# Mutating a minibinder against a Rhabditida arylesterase

The target is an arylesterase from Rhabditida, possibly a single domain of it.

Target sequence: MLNENIRVYKLEKDFSLTFRTQISLLSSPAGMHVDEESGDIWVALHPVLHQVFLLTLSPTDERVRSPSQVLRVRIQEDGVSWVITEPYANDGATISASNAVVYDKEHLVIGSMFSRLLHCDVLNPSIT

Starting binder sequence: LPSRREADRRAERMLERMRAYAKERPPSGPPSKRSKLRPLGRLTGPYGNAILFQRADGSPWVLLAQAYADN

A model of the two together, with the target as the first chain:
Amino acid sequence: MLNENIRVYKLEKDFSLTFRTQISLLSSPAGMHVDEESGDIWVALHPVLHQVFLLTLSPTDERVRSPSQVLRVRIQEDGVSWVITEPYANDGATISASNAVVYDKEHLVIGSMFSRLLHCDVLNPSIT
Amino acid sequence: LPSRREADRRAERMLERMRAYAKERPPSGPPSKRSKLRPLGRLTGPYGNAILFQRADGSPWVLLAQAYADN
């Protein structure tokens, strides 16, 4: 069985870590970003992980794509329950295999190393 | 994908690195009144990402993103 999650721990005063909860994503998490103002966890994910693997084997083949997905995880006030929404998802045509995300003040920036190996640095922001 | 046992071993290594990071840069100061969570530090690795952040009550928490196959 495939397990794709975020584990949440509390850092105690003696610097030990106490497990609190595990948030199941049902999609392979890559980059994470915590928005300071809302506390939301923004995650870039690979919903079809084997297509990312195929892309690494043939990075210049335009017929090889991998879907890009971003989830927003909002931990509730009890600190152990959550609500997940999906602000972005595509089949890889617009941005393939995105692995980085930043959210700031209503701007969502999504980056991918595989789509951007042809152009520039590690991330290629795409925002709506 | 790693097995559950291998994922747990990798998680422990990432958590130990995060613990070391926090000891060098102890969370300090009150949280922002505007924020429920404040990111304090981040570590990335081949099979995991971890974020240290501070909750509204000032307590530091760690997120660890992972994927594994349960055999």

Nothing here is measured: all structures and outcomes are computed predictions.

## 1. Q66Y

The Q66Y variant's affinity is estimated to be close to that of the starting design, which remains the running best. In binder strand 3, Gln66 hydrogen-bonds to target Asn5 and rests against Asn5 and Arg7. Tyrosine keeps the backbone bond to Asn5 and the Arg7 contact but gives up the other Asn5 interactions, suggesting that the glutamine amide is dispensable.

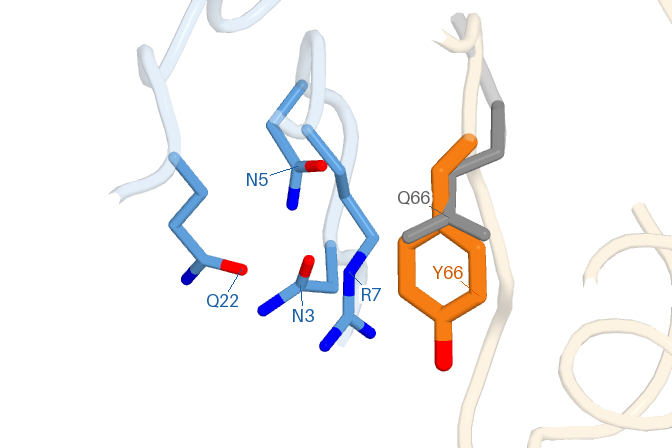
Q66Y near target Asn3, Asn5 and Arg7, with the old side chain gray, the new one orange and target residues blue. The close-ups each come from a single predicted structure, whose polar contacts are dashed; the text goes by what most predictions agree on, which may be fewer bonds.

## 2. L37I

L37I is predicted to be favorable and is carried forward. Leu37, in a binder loop, contacts target Val34 and Gly39. Isoleucine keeps both, also reaches Asp35 and Glu36, and forms a backbone hydrogen bond with Glu36. Its branch near the backbone favors an extended conformation, which may align the loop with this stretch of the target.

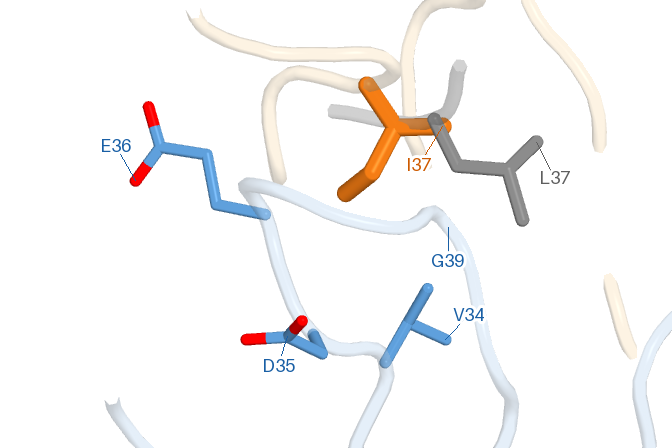
L37I beside target Val34, Asp35, Glu36 and Gly39.

## 3. R42K

The R42K variant keeps its predicted affinity, leaving the running best unchanged. Arg42, in binder strand 1, donates a hydrogen bond to the backbone of target Met32, and lysine does the same. Either long, positively charged donor appears adequate.

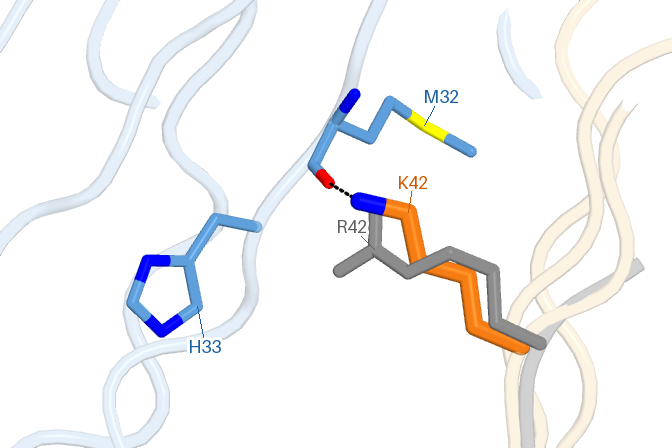
R42K beside target Met32 and His33.

## 4. N49V and A69F

With N49V and A69F, estimated affinity stays near that of the running best, and neither is kept. In binder strand 2, Asn49 hydrogen-bonds to the backbone of target Ala30, whereas valine leans on Met32. In the binder's C-terminal loop, Phe69 lies against target Met1 and Leu2, which alanine only grazes. The added nonpolar contact brings no evident net benefit.

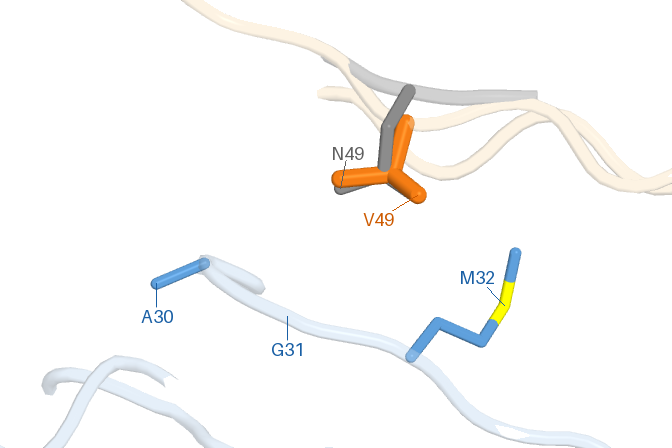
N49V near target Ala30, Gly31 and Met32.

## 5. L15H and P60N

Together, L15H and P60N are predicted to be unfavorable and are dropped. Leu15, in binder helix 1, touches target Tyr9 and Leu17; the more polar histidine retains only Leu17. In binder strand 3, Asn60 preserves proline's packing and backbone hydrogen bond with target Leu11. The lost Tyr9 contact is a plausible cause, but this variant cannot separate the mutations.

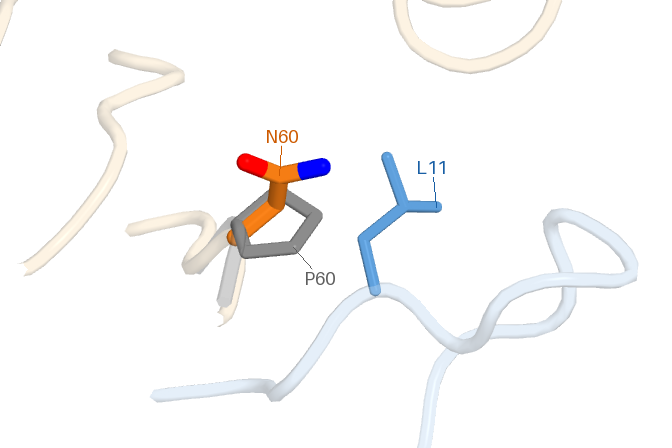
P60N beside target Leu11.

## 6. A69L

The A69L variant holds its modelled affinity and is not adopted. Binder Ala69 only brushes target Met1 and Leu2, while leucine settles against Leu2. As with phenylalanine earlier, a larger hydrophobic side chain at this loop position seems to add little.

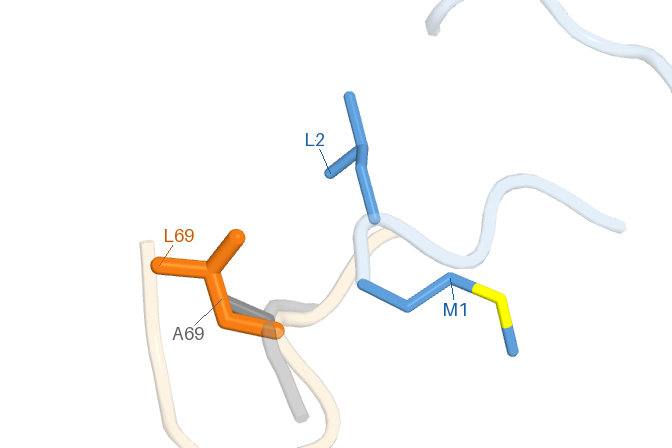
A69L beside target Met1 and Leu2.

## 7. R19L and A65Y

With R19L and A65Y, estimated affinity falls far below that of the running best, so both are discarded. Arg19, in binder helix 1, spans target Phe15 and Leu17, but leucine reaches only Leu17. Ala65, in strand 3, fits against target Pro29 and Met32, while tyrosine keeps only Pro29.

Elsewhere, binder Asn49 loses its bond to target Ala30, and binder Val62 parts from target Leu17. A bulky ring may lift the strand, although either mutation could be responsible.

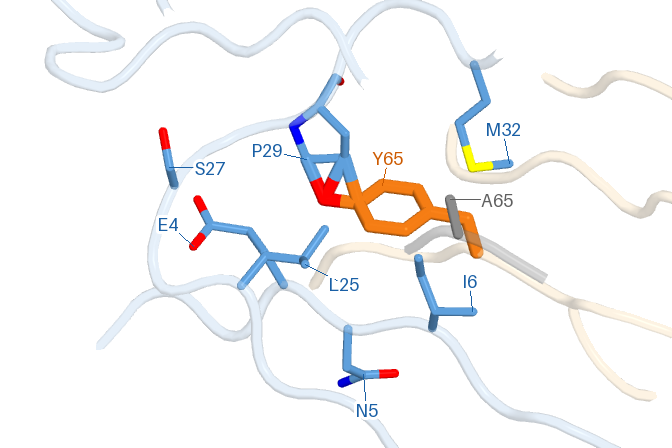
A65Y among target residues including Ile6, Leu25, Pro29 and Met32.

## 8. A11R

A11R is computed to be favorable and joins the running best. Ala11, in binder helix 1, has no consistent target contact; arginine reaches target Arg7 and lies against it. This brings like charges together, and binder Asp8 loses its salt bridge to Arg7. Arginines can stack their flat guanidinium groups despite their charge, so the new packing may outweigh those costs.

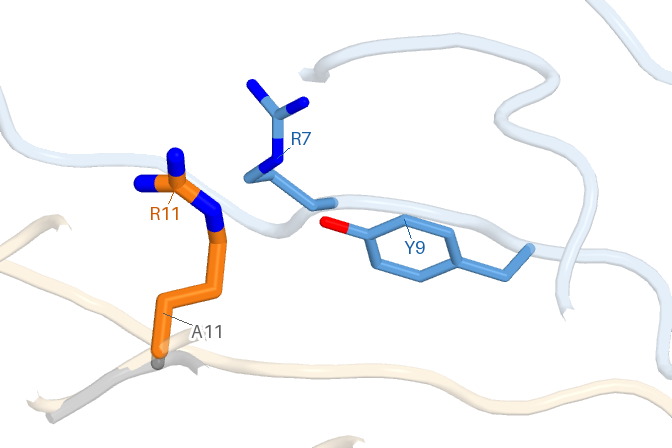
A11R near target Arg7 and Tyr9.

## 9. L63A

The L63A variant loses predicted affinity and is set aside. From binder strand 3, Leu63 nestles against target Ile6, Val8 and Ile41. Alanine is too short to do more than skim this hydrophobic patch, which probably explains the loss. Farther away, binder Lys36 also loses its backbone bonds to target Glu36 and Glu37.

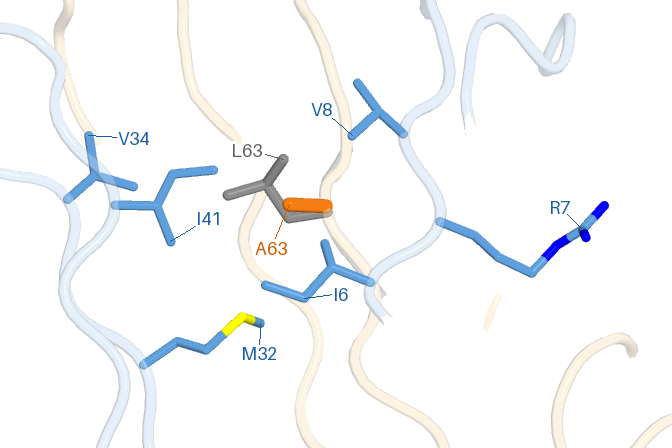
L63A among target residues including Ile6, Val8, Met32 and Ile41.

## 10. S35K and I37R

The variant with S35K and I37R has a far lower estimated affinity than the running best and is rejected. Beforehand, binder Ser35 touches target Glu36, and binder Ile37 lies along target Val34 through Glu36 and Gly39. The variant cannot be placed reliably, so its contacts are unknown. Positive charges might seem suited to this acidic loop, but losing isoleucine's nonpolar fit may cost more; neither mutation is tested alone.

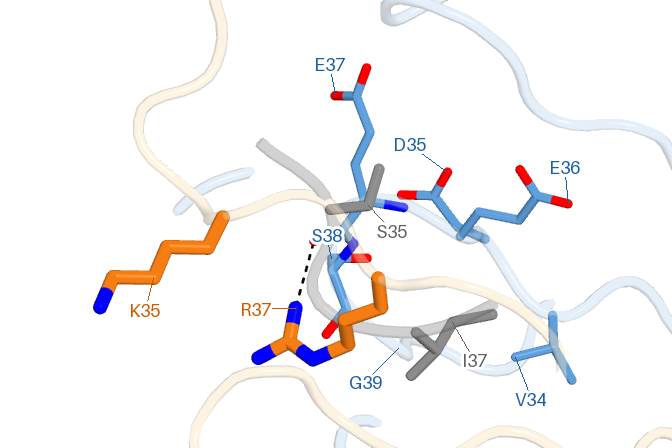
S35K and I37R with the target segment from Val34 to Gly39.

## 11. N49V

On its own, N49V has essentially no predicted effect and is not retained. Binder position 49 again trades a hydrogen bond to the backbone of target Ala30 for packing against Met32. The polar and nonpolar contacts appear to be of similar worth.

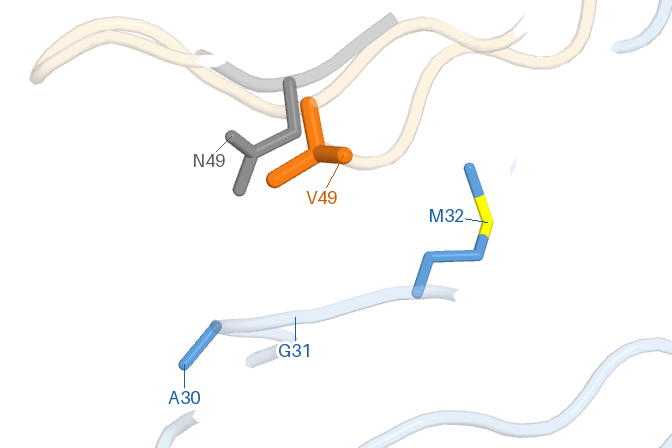
N49V beside target Ala30, Gly31 and Met32.

## 12. K23R and P60R

The variant carrying K23R and P60R gains predicted affinity and becomes the running best. In binder helix 1, Arg23 rests on target Phe15 as lysine does. In strand 3, Arg60 keeps proline's packing and backbone bond with target Leu11. These unchanged contacts do not explain the gain, and neither mutation can be credited alone.

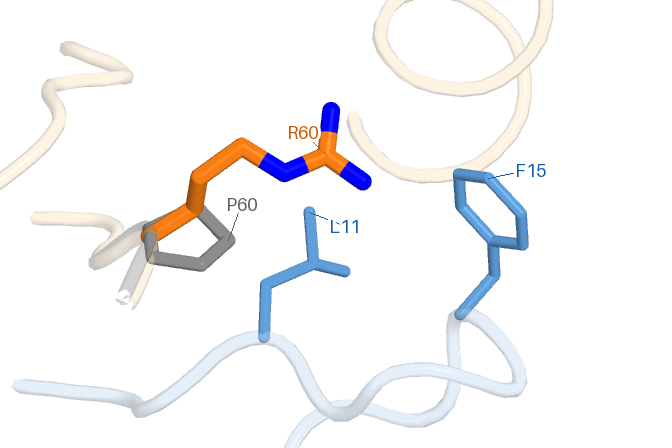
P60R near target Leu11 and Phe15.

## 13. K36Q

The K36Q variant's affinity is estimated to be about that of the running best, so Lys36 stays. In this binder loop, both residues form backbone hydrogen bonds with target Glu36 and Glu37 and contact Glu37 and Ser38. Despite the acidic neighbors, the positive charge seems unnecessary.

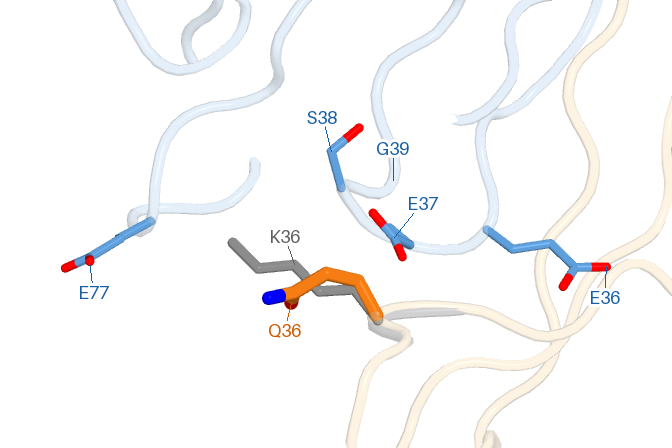
K36Q near target Glu36, Glu37, Ser38 and Gly39.

## 14. Y68P

Y68P is predicted to be favorable and is carried forward. Tyr68, in the loop after binder strand 3, touches target Asn3 and pairs with its backbone. Proline, which has no backbone NH, gives up that bond and sits against target Met1 and Leu49.

Other contacts shift too: binder Gln66 loses its backbone bond to target Asn5, while binder Arg4 and Met18 now reach target Leu2 and Leu17, respectively. New packing and a stiffer loop may repay the lost bonds.

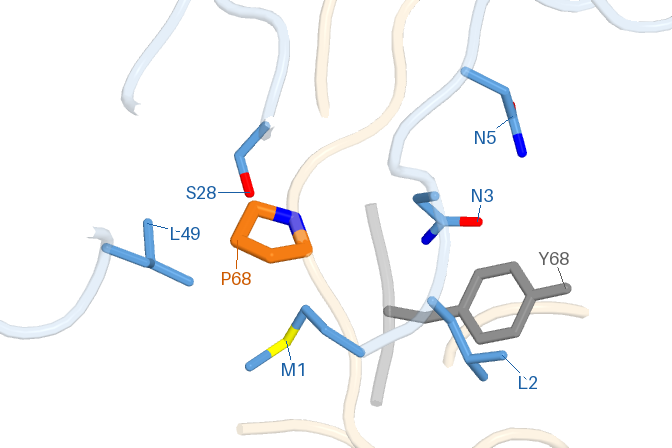
Y68P among target residues including Met1, Leu2, Asn3 and Leu49.

## 15. R11M

The R11M variant loses modelled affinity, so Arg11 stays in binder helix 1. Methionine still lies against target Arg7 and removes the like-charge pairing. However, binder Met18 loses target Leu17, and binder Ala67 loses its hydrogen bond to target Asn3. Together with A11R, this suggests that the guanidinium group offers something a flexible nonpolar chain does not.

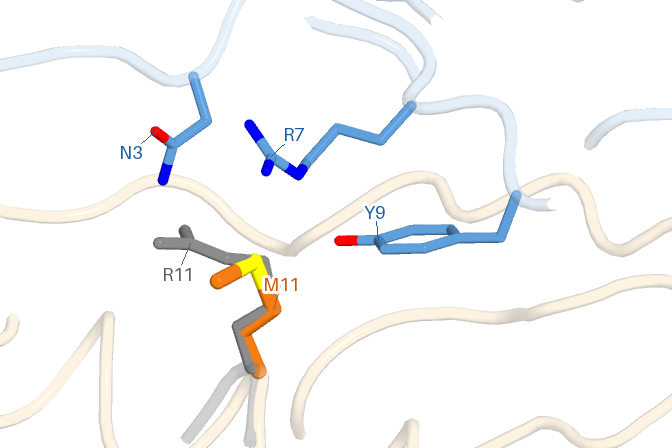
R11M near target Asn3, Arg7 and Tyr9.

## 16. S35D and K36V

With S35D and K36V, estimated affinity is close to that of the running best, and neither is adopted. Binder Asp35 keeps serine's contact with target Glu36 and adds Glu37, but puts a negative charge beside Glu36. Binder Val36 loses lysine's backbone bond to target Glu37, keeps the one to Glu36 and adds contact with Gly39. The gains and costs in this loop may cancel.

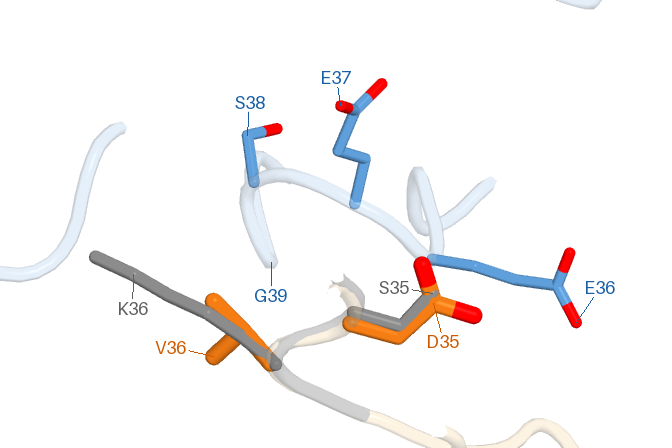
S35D and K36V beside target Glu36, Glu37, Ser38 and Gly39.

## 17. D70E

D70E is computed to have no appreciable effect and is not kept. Near the binder's C-terminus, either acid makes only glancing contact with target Leu2. Neighboring binder Asn71 loses a hydrogen bond to the backbone of target Met1, apparently at little cost.

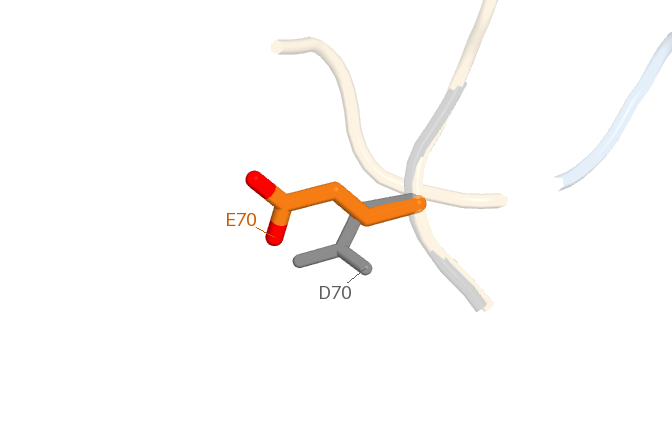
D70E, with no target residue near enough to be drawn.

## 18. L63E and A67M

The variant with L63E and A67M loses a great deal of predicted affinity and is discarded. In the running best, binder Leu63 contacts target Ile6, Val8, Met32 and Ile41, and the backbone of binder loop residue Ala67 bonds to target Asn3. No dependable placement emerges for the variant. Burying a carboxylate in that hydrophobic patch is probably costly, consistent with L63A, though A67M may contribute.

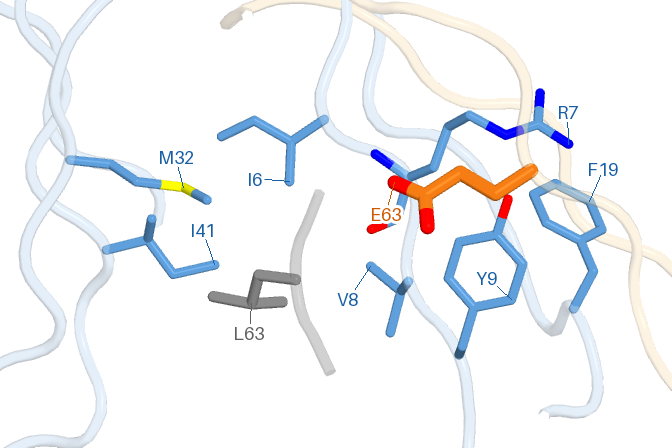
L63E, with the variant laid onto the earlier design's pose, near target Ile6, Val8, Met32 and Ile41.

## The final design and what the target favors

The best design combines A11R, K23R, L37I, P60R and Y68P. It is predicted to bind far better than the start, with a confidently modelled interface.

Final binder sequence: LPSRREADRRRERMLERMRAYARERPPSGPPSKRSKIRPLGRLTGPYGNAILFQRADGSRWVLLAQAPADN

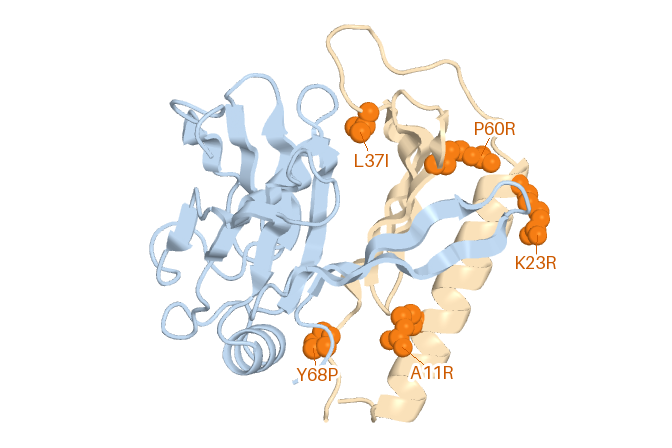
The whole final complex, with the target pale blue, the binder pale orange and side chains that differ from the start as orange spheres.

The predictions favor a binder strand whose positions 60, 62 and 64 pair with the backbone of target Leu11, Tyr9 and Arg7. Along it, Trp61 covers target Val8 through Lys10 and Arg20, and position 63 needs a substantial hydrophobic side chain for the patch around target Ile6, Val8 and Ile41.

Around that strand, they favor isoleucine at binder position 37 against target Val34, arginine at 11 against target Arg7, and proline at 68 against target Met1 and Leu49. The binder helix covers target Tyr9, Phe15 and Leu17 with leucine at 15 and long side chains at 18, 19 and 23, although the arginines at 23 and 60 are supported only as a pair. Binder positions 36, 42, 49, 66, 69 and 70 tolerate the substitutions tried.

The predictions argue against shrinking binder Leu63 or replacing Arg11 with methionine. With less certainty, because the mutations come in pairs, they also disfavor charge at binder position 37 or 63, histidine at 15, a shorter side chain at 19 and a bulky ring at 65.